Mutating a nanobody against a bacterial YCII-related domain-containing protein

Target sequence: MHYVIYAYDHANALDRRMAARPAHIDYVGQLKAAGKFLLGGALLDPAGNMIGSMLILNLETEDELTTYLHTDPYIVQGVWDTIDIKPFRQANV

Starting nanobody, numbered sequentially along the chain: QVQLQESGGGLVQAGGSLRLSCAVSGSIFNFDFMDWYRQAPGKQRELVASLSSSGSTKYADSVKGRFTITRDNAKNTVYLQMNSLKPEDTAVYYCHALRLSLSPDGLAKPYWGQGTQVTVSS

Predicted complex (target, then binder):
Amino acid sequence: MHYVIYAYDHANALDRRMAARPAHIDYVGQLKAAGKFLLGGALLDPAGNMIGSMLILNLETEDELTTYLHTDPYIVQGVWDTIDIKPFRQANV
Amino acid sequence: QVQLQESGGGLVQAGGSLRLSCAVSGSIFNFDFMDWYRQAPGKQRELVASLSSSGSTKYADSVKGRFTITRDNAKNTVYLQMNSLKPEDTAVYYCHALRLSLSPDGLAKPYWGQGTQVTVSS
């Protein structure tokens, strides 16, 4: 199952985001190597500042989603305030 | 608003025990997970114990057999019983709650306490 994830940072979380980012990139790299990550990056405000994240994950079970939600450094280090998760189907175009 | 307040931390000698409490207050009490994390100086925050709403538990390998997570629903409180404490258990311990609403809107909302210090002396 593919999931699209929009995660929004806490107010004033930029320092925490920058501190957690190397671990987050490493974790996402591990997901990619396992075929569990399709696309992702930072959400930006109009001035180009990072204010959140978007990811598309390929997870086979709810247990894998739960594991993700307990493991991602941006969650564990308190960078993300809210996480919007939708089941997702890529259009055939 | 949801608030998580930890208590029960302190200084203890190696081999001793502590019980941490996490009191939940506010408008939401039906969490899918109640968890304990810890962060030692210079290290990343790590999951110590997790308790699901169905009663399933998970523990870090470093604490299995020594730590027990439990819940008292009447008091809206989660506990971490820590036995046979070692100096390497020294950390700030954080209560964490996760609410999942996957229908109709997929939403995951993590909540964090402010942390309580546990110091284990040799």

All structures and binding effects described here were predicted by computation, and none was measured.

The first design carried Gly106Trp in CDR3, and it was predicted to bind far more tightly than the starting nanobody. The start had no reliable docked position, whereas Trp106 lay against the target's Tyr3, Ile85 and Pro87 and made a main-chain hydrogen bond with Ile85. The indole probably anchored the loop on this largely hydrophobic patch. This design became the running best.

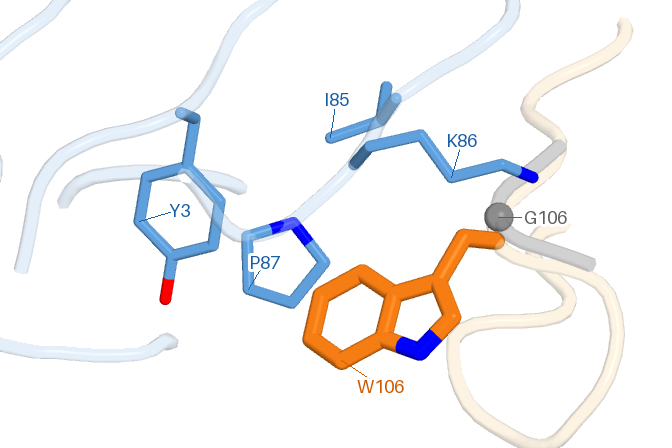
Gly106Trp, with the old residue in gray, the new one in orange and the target's Tyr3, Ile85, Lys86 and Pro87 in blue. In every panel, a dashed line is a polar contact in that particular model; the discussion ignores those that don't recur across predictions.

With Leu100Val and Pro110His added in CDR3, predicted binding was badly compromised. Val100 still touched the target's Leu69, as leucine had. His110 gave up proline's packing on the target's Ile83, instead meeting Ile75 and hydrogen bonding to the backbones of Leu69 and Asp81. Elsewhere, the binder's Ala108 lost its packing on Ile83, and Arg45 shifted its hydrogen bond from the target's Val76 to Gln77. The interface seemed to have rearranged unfavorably, though neither mutation could be blamed individually.

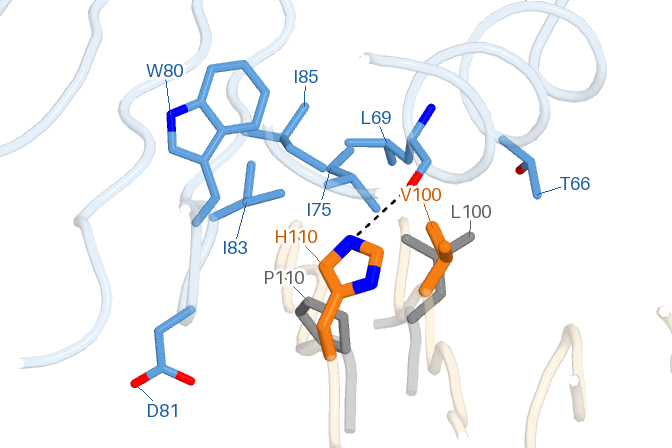
Leu100Val and Pro110His near the target's Leu69, Ile75, Asp81 and Ile83.

Swapping in Leu98Met and Ala108Leu, also in CDR3, left a much weaker binder in the prediction. Both original residues had rested on the target's Leu69, and Ala108 had also packed on Ile83 and paired with its backbone. The variant could not be placed with confidence. Crowding by the larger Leu108 was one possibility, but methionine might have contributed too.

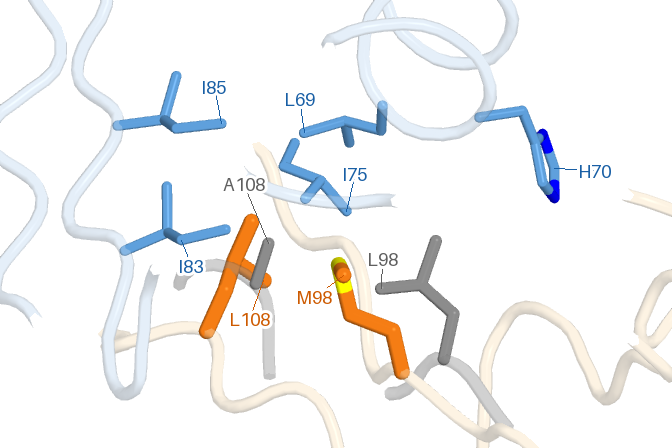
Leu98Met and Ala108Leu beside the target's Leu69, His70 and Ile83.

The Leu100Tyr form was predicted to grip the target less tightly than the running best. Tyrosine kept leucine's contact with the target's Leu69 and reached Leu65 on the same helix, although its hydroxyl found no target partner. The contacts alone did not explain the loss.

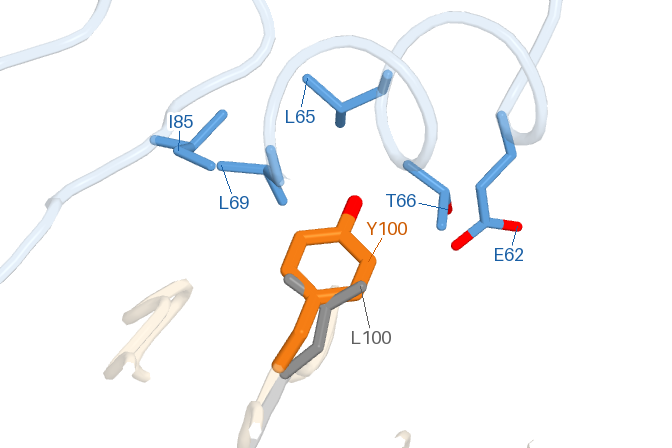
Leu100Tyr alongside the target's Glu62, Leu65, Thr66 and Leu69.

With Ala108Ser alone, modelled binding weakened sharply. Alanine had fitted against the target's Leu69 and Ile83, and the serine variant had no dependable binding mode. In this background, a hydroxyl may have been hard to accommodate between those aliphatic side chains.

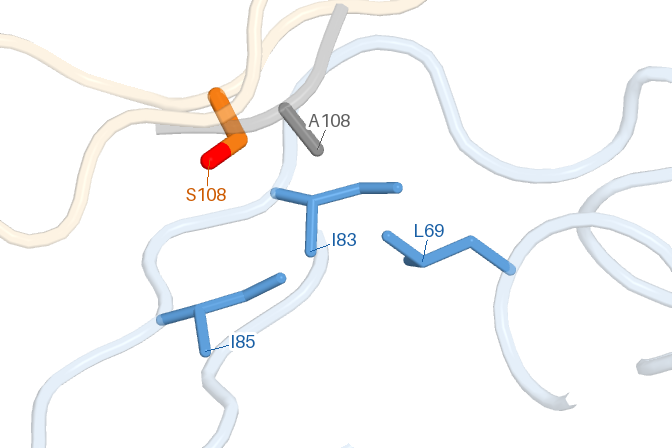
Ala108Ser next to the target's Leu69, Ile83 and Ile85.

Together, the CDR3 mutations Leu102Tyr and Pro110Tyr decreased the predicted affinity. Leu102 had packed against the target's Glu62, but Tyr102 made no lasting contact. Tyr110 kept the Ile83 contact, added Leu69 and Ile75, and hydrogen bonded to the backbones of Leu69 and Asp81. Meanwhile, the binder's framework residues Tyr37 and Arg45 lost their hydrogen bonds to the backbones of the target's His70 and Val76. Those losses may have outweighed the gains, which included new contacts with the target's Ala19 and Gln77.

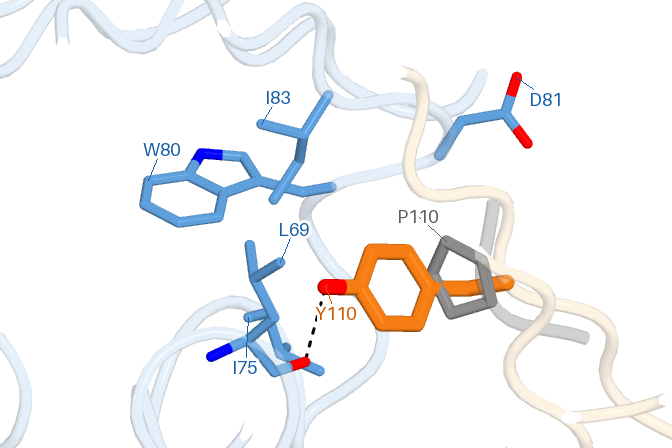
Pro110Tyr among the target's Leu69, Ile75, Asp81 and Ile83.

The next design combined Leu100Tyr and Ala108Ser, and it was computed to bind more tightly than the running best. Tyr100 now hydrogen bonded to the target's Glu62 and lay along Glu62, Leu65, Thr66 and Leu69. Ser108 lacked alanine's Leu69 contact but kept the packing and backbone pairing with Ile83. The binder's Leu102 gained the target's Tyr3 and Ile85, while Trp106 came away from both. Each mutation had been unfavorable alone, so they apparently supported a different seating of CDR3 only as a pair. Both were carried forward, with Trp106, in the new running best.

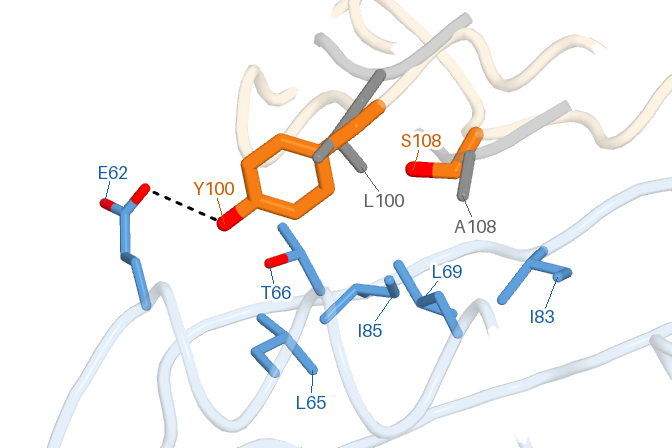
Leu100Tyr and Ala108Ser with the target's Glu62, Leu65, Thr66, Leu69 and Ile83.

When Ser103Gly was made in CDR3, predicted binding suffered heavily, and the nanobody no longer docked convincingly. Ser103 had only grazed the target's Lys86, so lost contact was a poor explanation. Glycine may instead have made the loop too flexible.

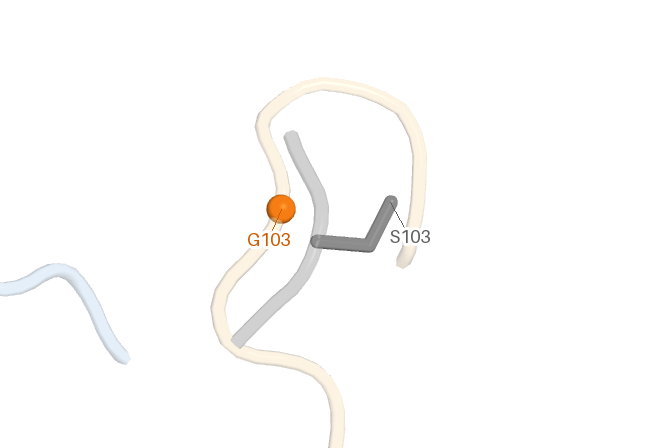
Ser103Gly, with no target residue near enough to be drawn.

Swapping in Ser108Asp gave a far weaker predicted binder. Serine had sat against the target's Ile83 and paired with its main chain, whereas the aspartate variant found no reliable position. A carboxylate would be costly to bury there, and the target's neighboring Asp84 might have repelled it.

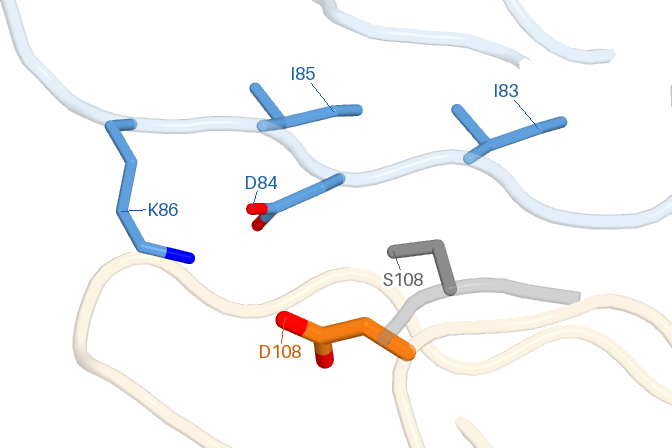
Ser108Asp beside the target's Ile83, Asp84, Ile85 and Lys86.

The form with Ser50Val in CDR2 and Ser103Tyr in CDR3 was expected to hold the target much less tightly. Before and after, binder position 50 only brushed the target's His70, and position 103 its Lys86. The binder's Leu102 lost contact with the target's Glu62, while Gln44 gained a hydrogen bond to Gln77. These modest shifts did not account for so large a drop.

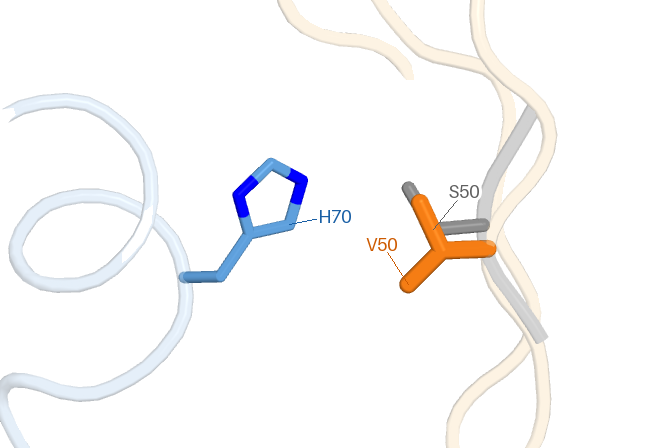
Ser50Val near the target's His70.

With Leu98Val and Leu102Phe, computed binding fell steeply. Leu98 had covered the target's Leu69, and Leu102 had nestled among Tyr3, Glu62 and Ile85, but no trustworthy complex emerged after the change. Both replacements were hydrophobic, which suggested that shape mattered at one or both positions.

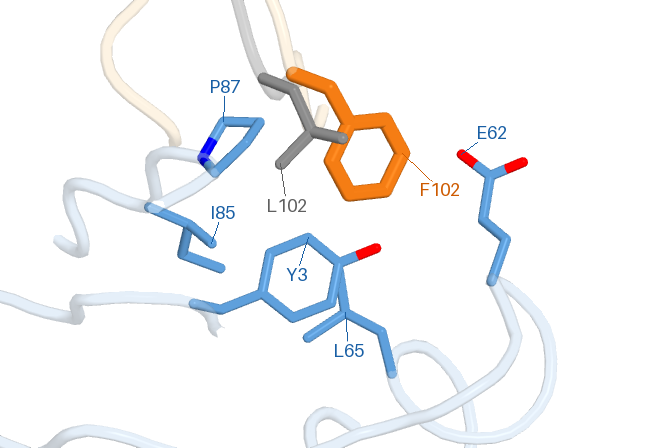
Leu102Phe among the target's Tyr3, Glu62, Leu65 and Ile85.

Leu98Phe together with Tyr100Asn greatly decreased the predicted affinity and left the docking uncertain. Asparagine was probably too short and polar to replace tyrosine's packing along the target's helix and its hydrogen bond to Glu62. Phenylalanine may also have fitted poorly where leucine had met Leu69, but the two effects could not be separated.

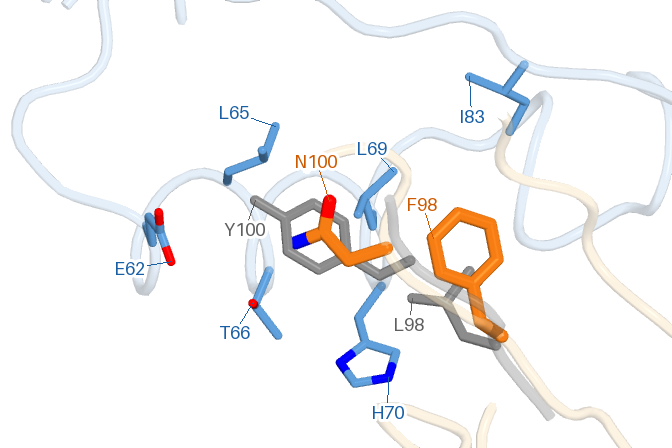
Leu98Phe and Tyr100Asn facing the target's Glu62, Leu65, Thr66 and Leu69.

Against the running best, the Asp35Leu variant, altered in CDR1, was predicted to bind far more weakly. Asp35 had hydrogen bonded to the target's His70, which a leucine side chain cannot do, and the variant settled into no clear position. This polar pairing probably helped to locate the nanobody.

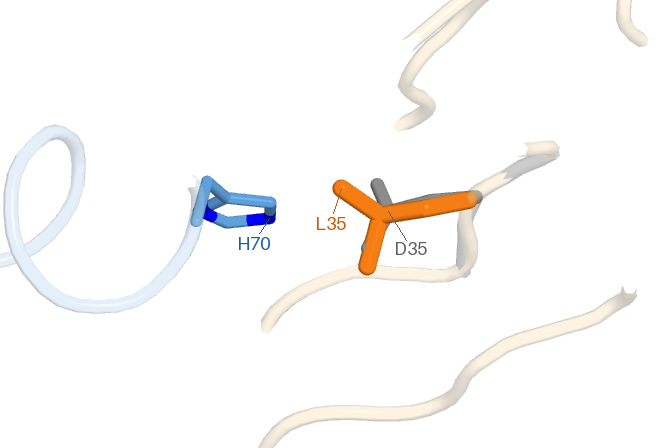
Asp35Leu near the target's His70, with the variant laid onto the earlier design's pose.

When Lys109Val was introduced in CDR3, modelled binding was severely compromised. Lys109 had formed a salt bridge with the target's Asp81 and a hydrogen bond to its backbone. With valine there was no credible docking, plausibly because a short, uncharged side chain could not engage the carboxylate.

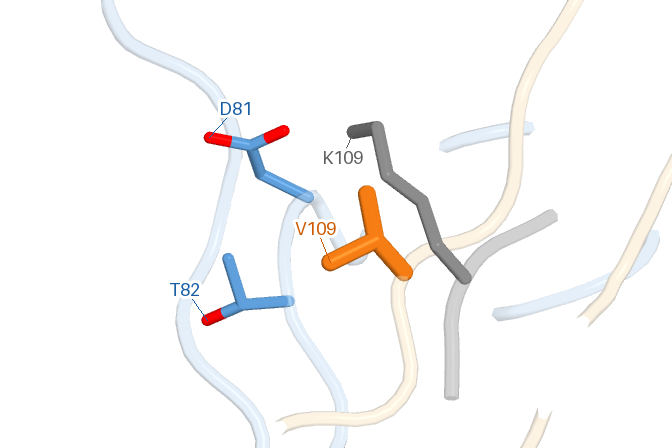
Lys109Val beside the target's Asp81 and Thr82.

Swapping in Leu98Val alone left a much poorer predicted binder, with no well-defined complex. The shorter, beta-branched valine probably could not reproduce leucine's fit on the target's Leu69. This mutation was therefore enough to explain the earlier loss with Leu102Phe, leaving the effect of that phenylalanine unknown.

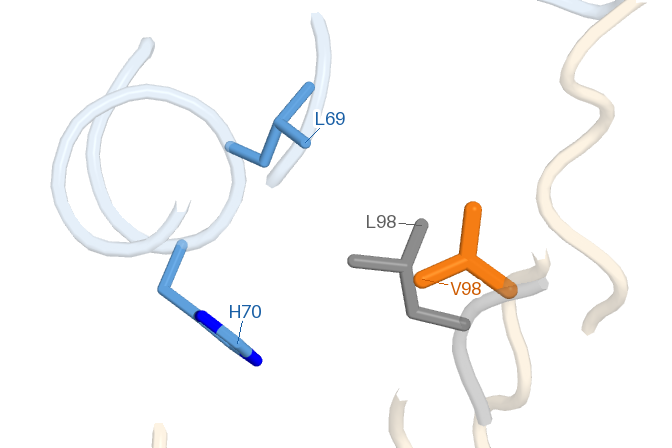
Leu98Val near the target's Leu69 and His70.

The Trp106Gly form, which restored the starting residue, was predicted to grip the target more tightly than the running best. Since Tyr100 and Ser108 had arrived, the tryptophan had made no persistent target contact, so there was little to lose. Gly106 just skimmed the target's Asp84 and Lys86, and the binder's Pro104 gained a backbone hydrogen bond to Lys86, although Leu107 and Ser108 stopped packing on Ile83. Removing the idle ring may have let the loop settle along the target's strand. The reversion was kept.

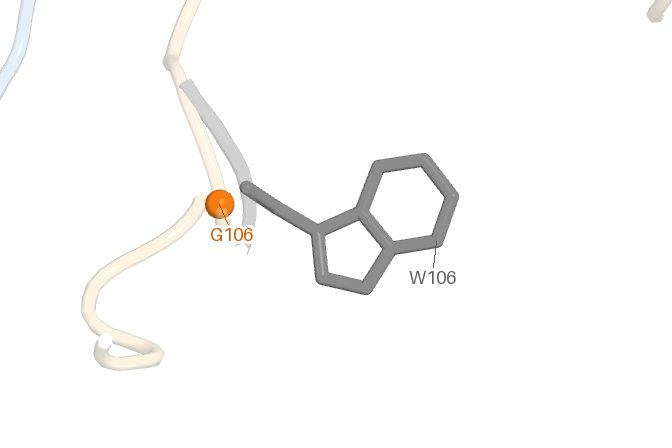
Trp106Gly, with no target residue close enough to appear.

This last design was the best overall. It differed from the start only by Leu100Tyr and Ala108Ser, yet it had a confidently modelled interface and was predicted to bind far better.

Final sequence: QVQLQESGGGLVQAGGSLRLSCAVSGSIFNFDFMDWYRQAPGKQRELVASLSSSGSTKYADSVKGRFTITRDNAKNTVYLQMNSLKPEDTAVYYCHALRYSLSPDGLSKPYWGQGTQVTVSS

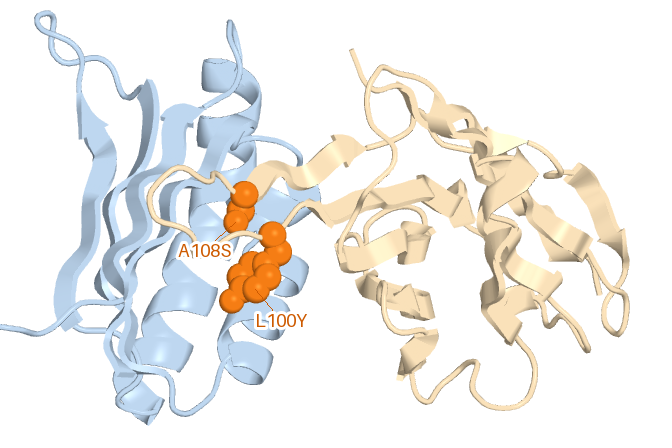
The final complex, with the target in pale blue, the binder in pale orange and the side chains that differ from the start as orange spheres.

Overall, the predictions favored a CDR3 that spanned the target's helix around Leu69 and its strand around Ile83. On the helix side, they favored the binder's Leu98 on Leu69, Tyr100 lying along the helix with a hydrogen bond to Glu62, and Leu102 among Tyr3, Glu62, Leu65 and Ile85. On the strand side, they favored a small, uncharged residue at binder position 108 pairing with the backbone of Ile83, and a positive Lys109 opposite Asp81. Tyr100 and Ser108 helped only together, and with that pair present, glycine was preferred to tryptophan at 106.

Outside CDR3, the predictions favored keeping Asp35 as a hydrogen-bonding partner for the target's His70. The binder's Phe33 packed on Thr66 and His70, while framework residues Tyr37, Arg45 and Trp112 gathered around the target's Val76 and bonded to the backbones of His70, Val76 and Ile75, respectively.

The mutations to avoid, by these predictions, were valine at binder position 98, glycine at 103, aspartate at 108, and hydrophobic replacements for Asp35 or Lys109. Rings in place of Pro110 were also suspect, though tested only alongside other mutations, and they showed that added contacts need not mean better predicted binding.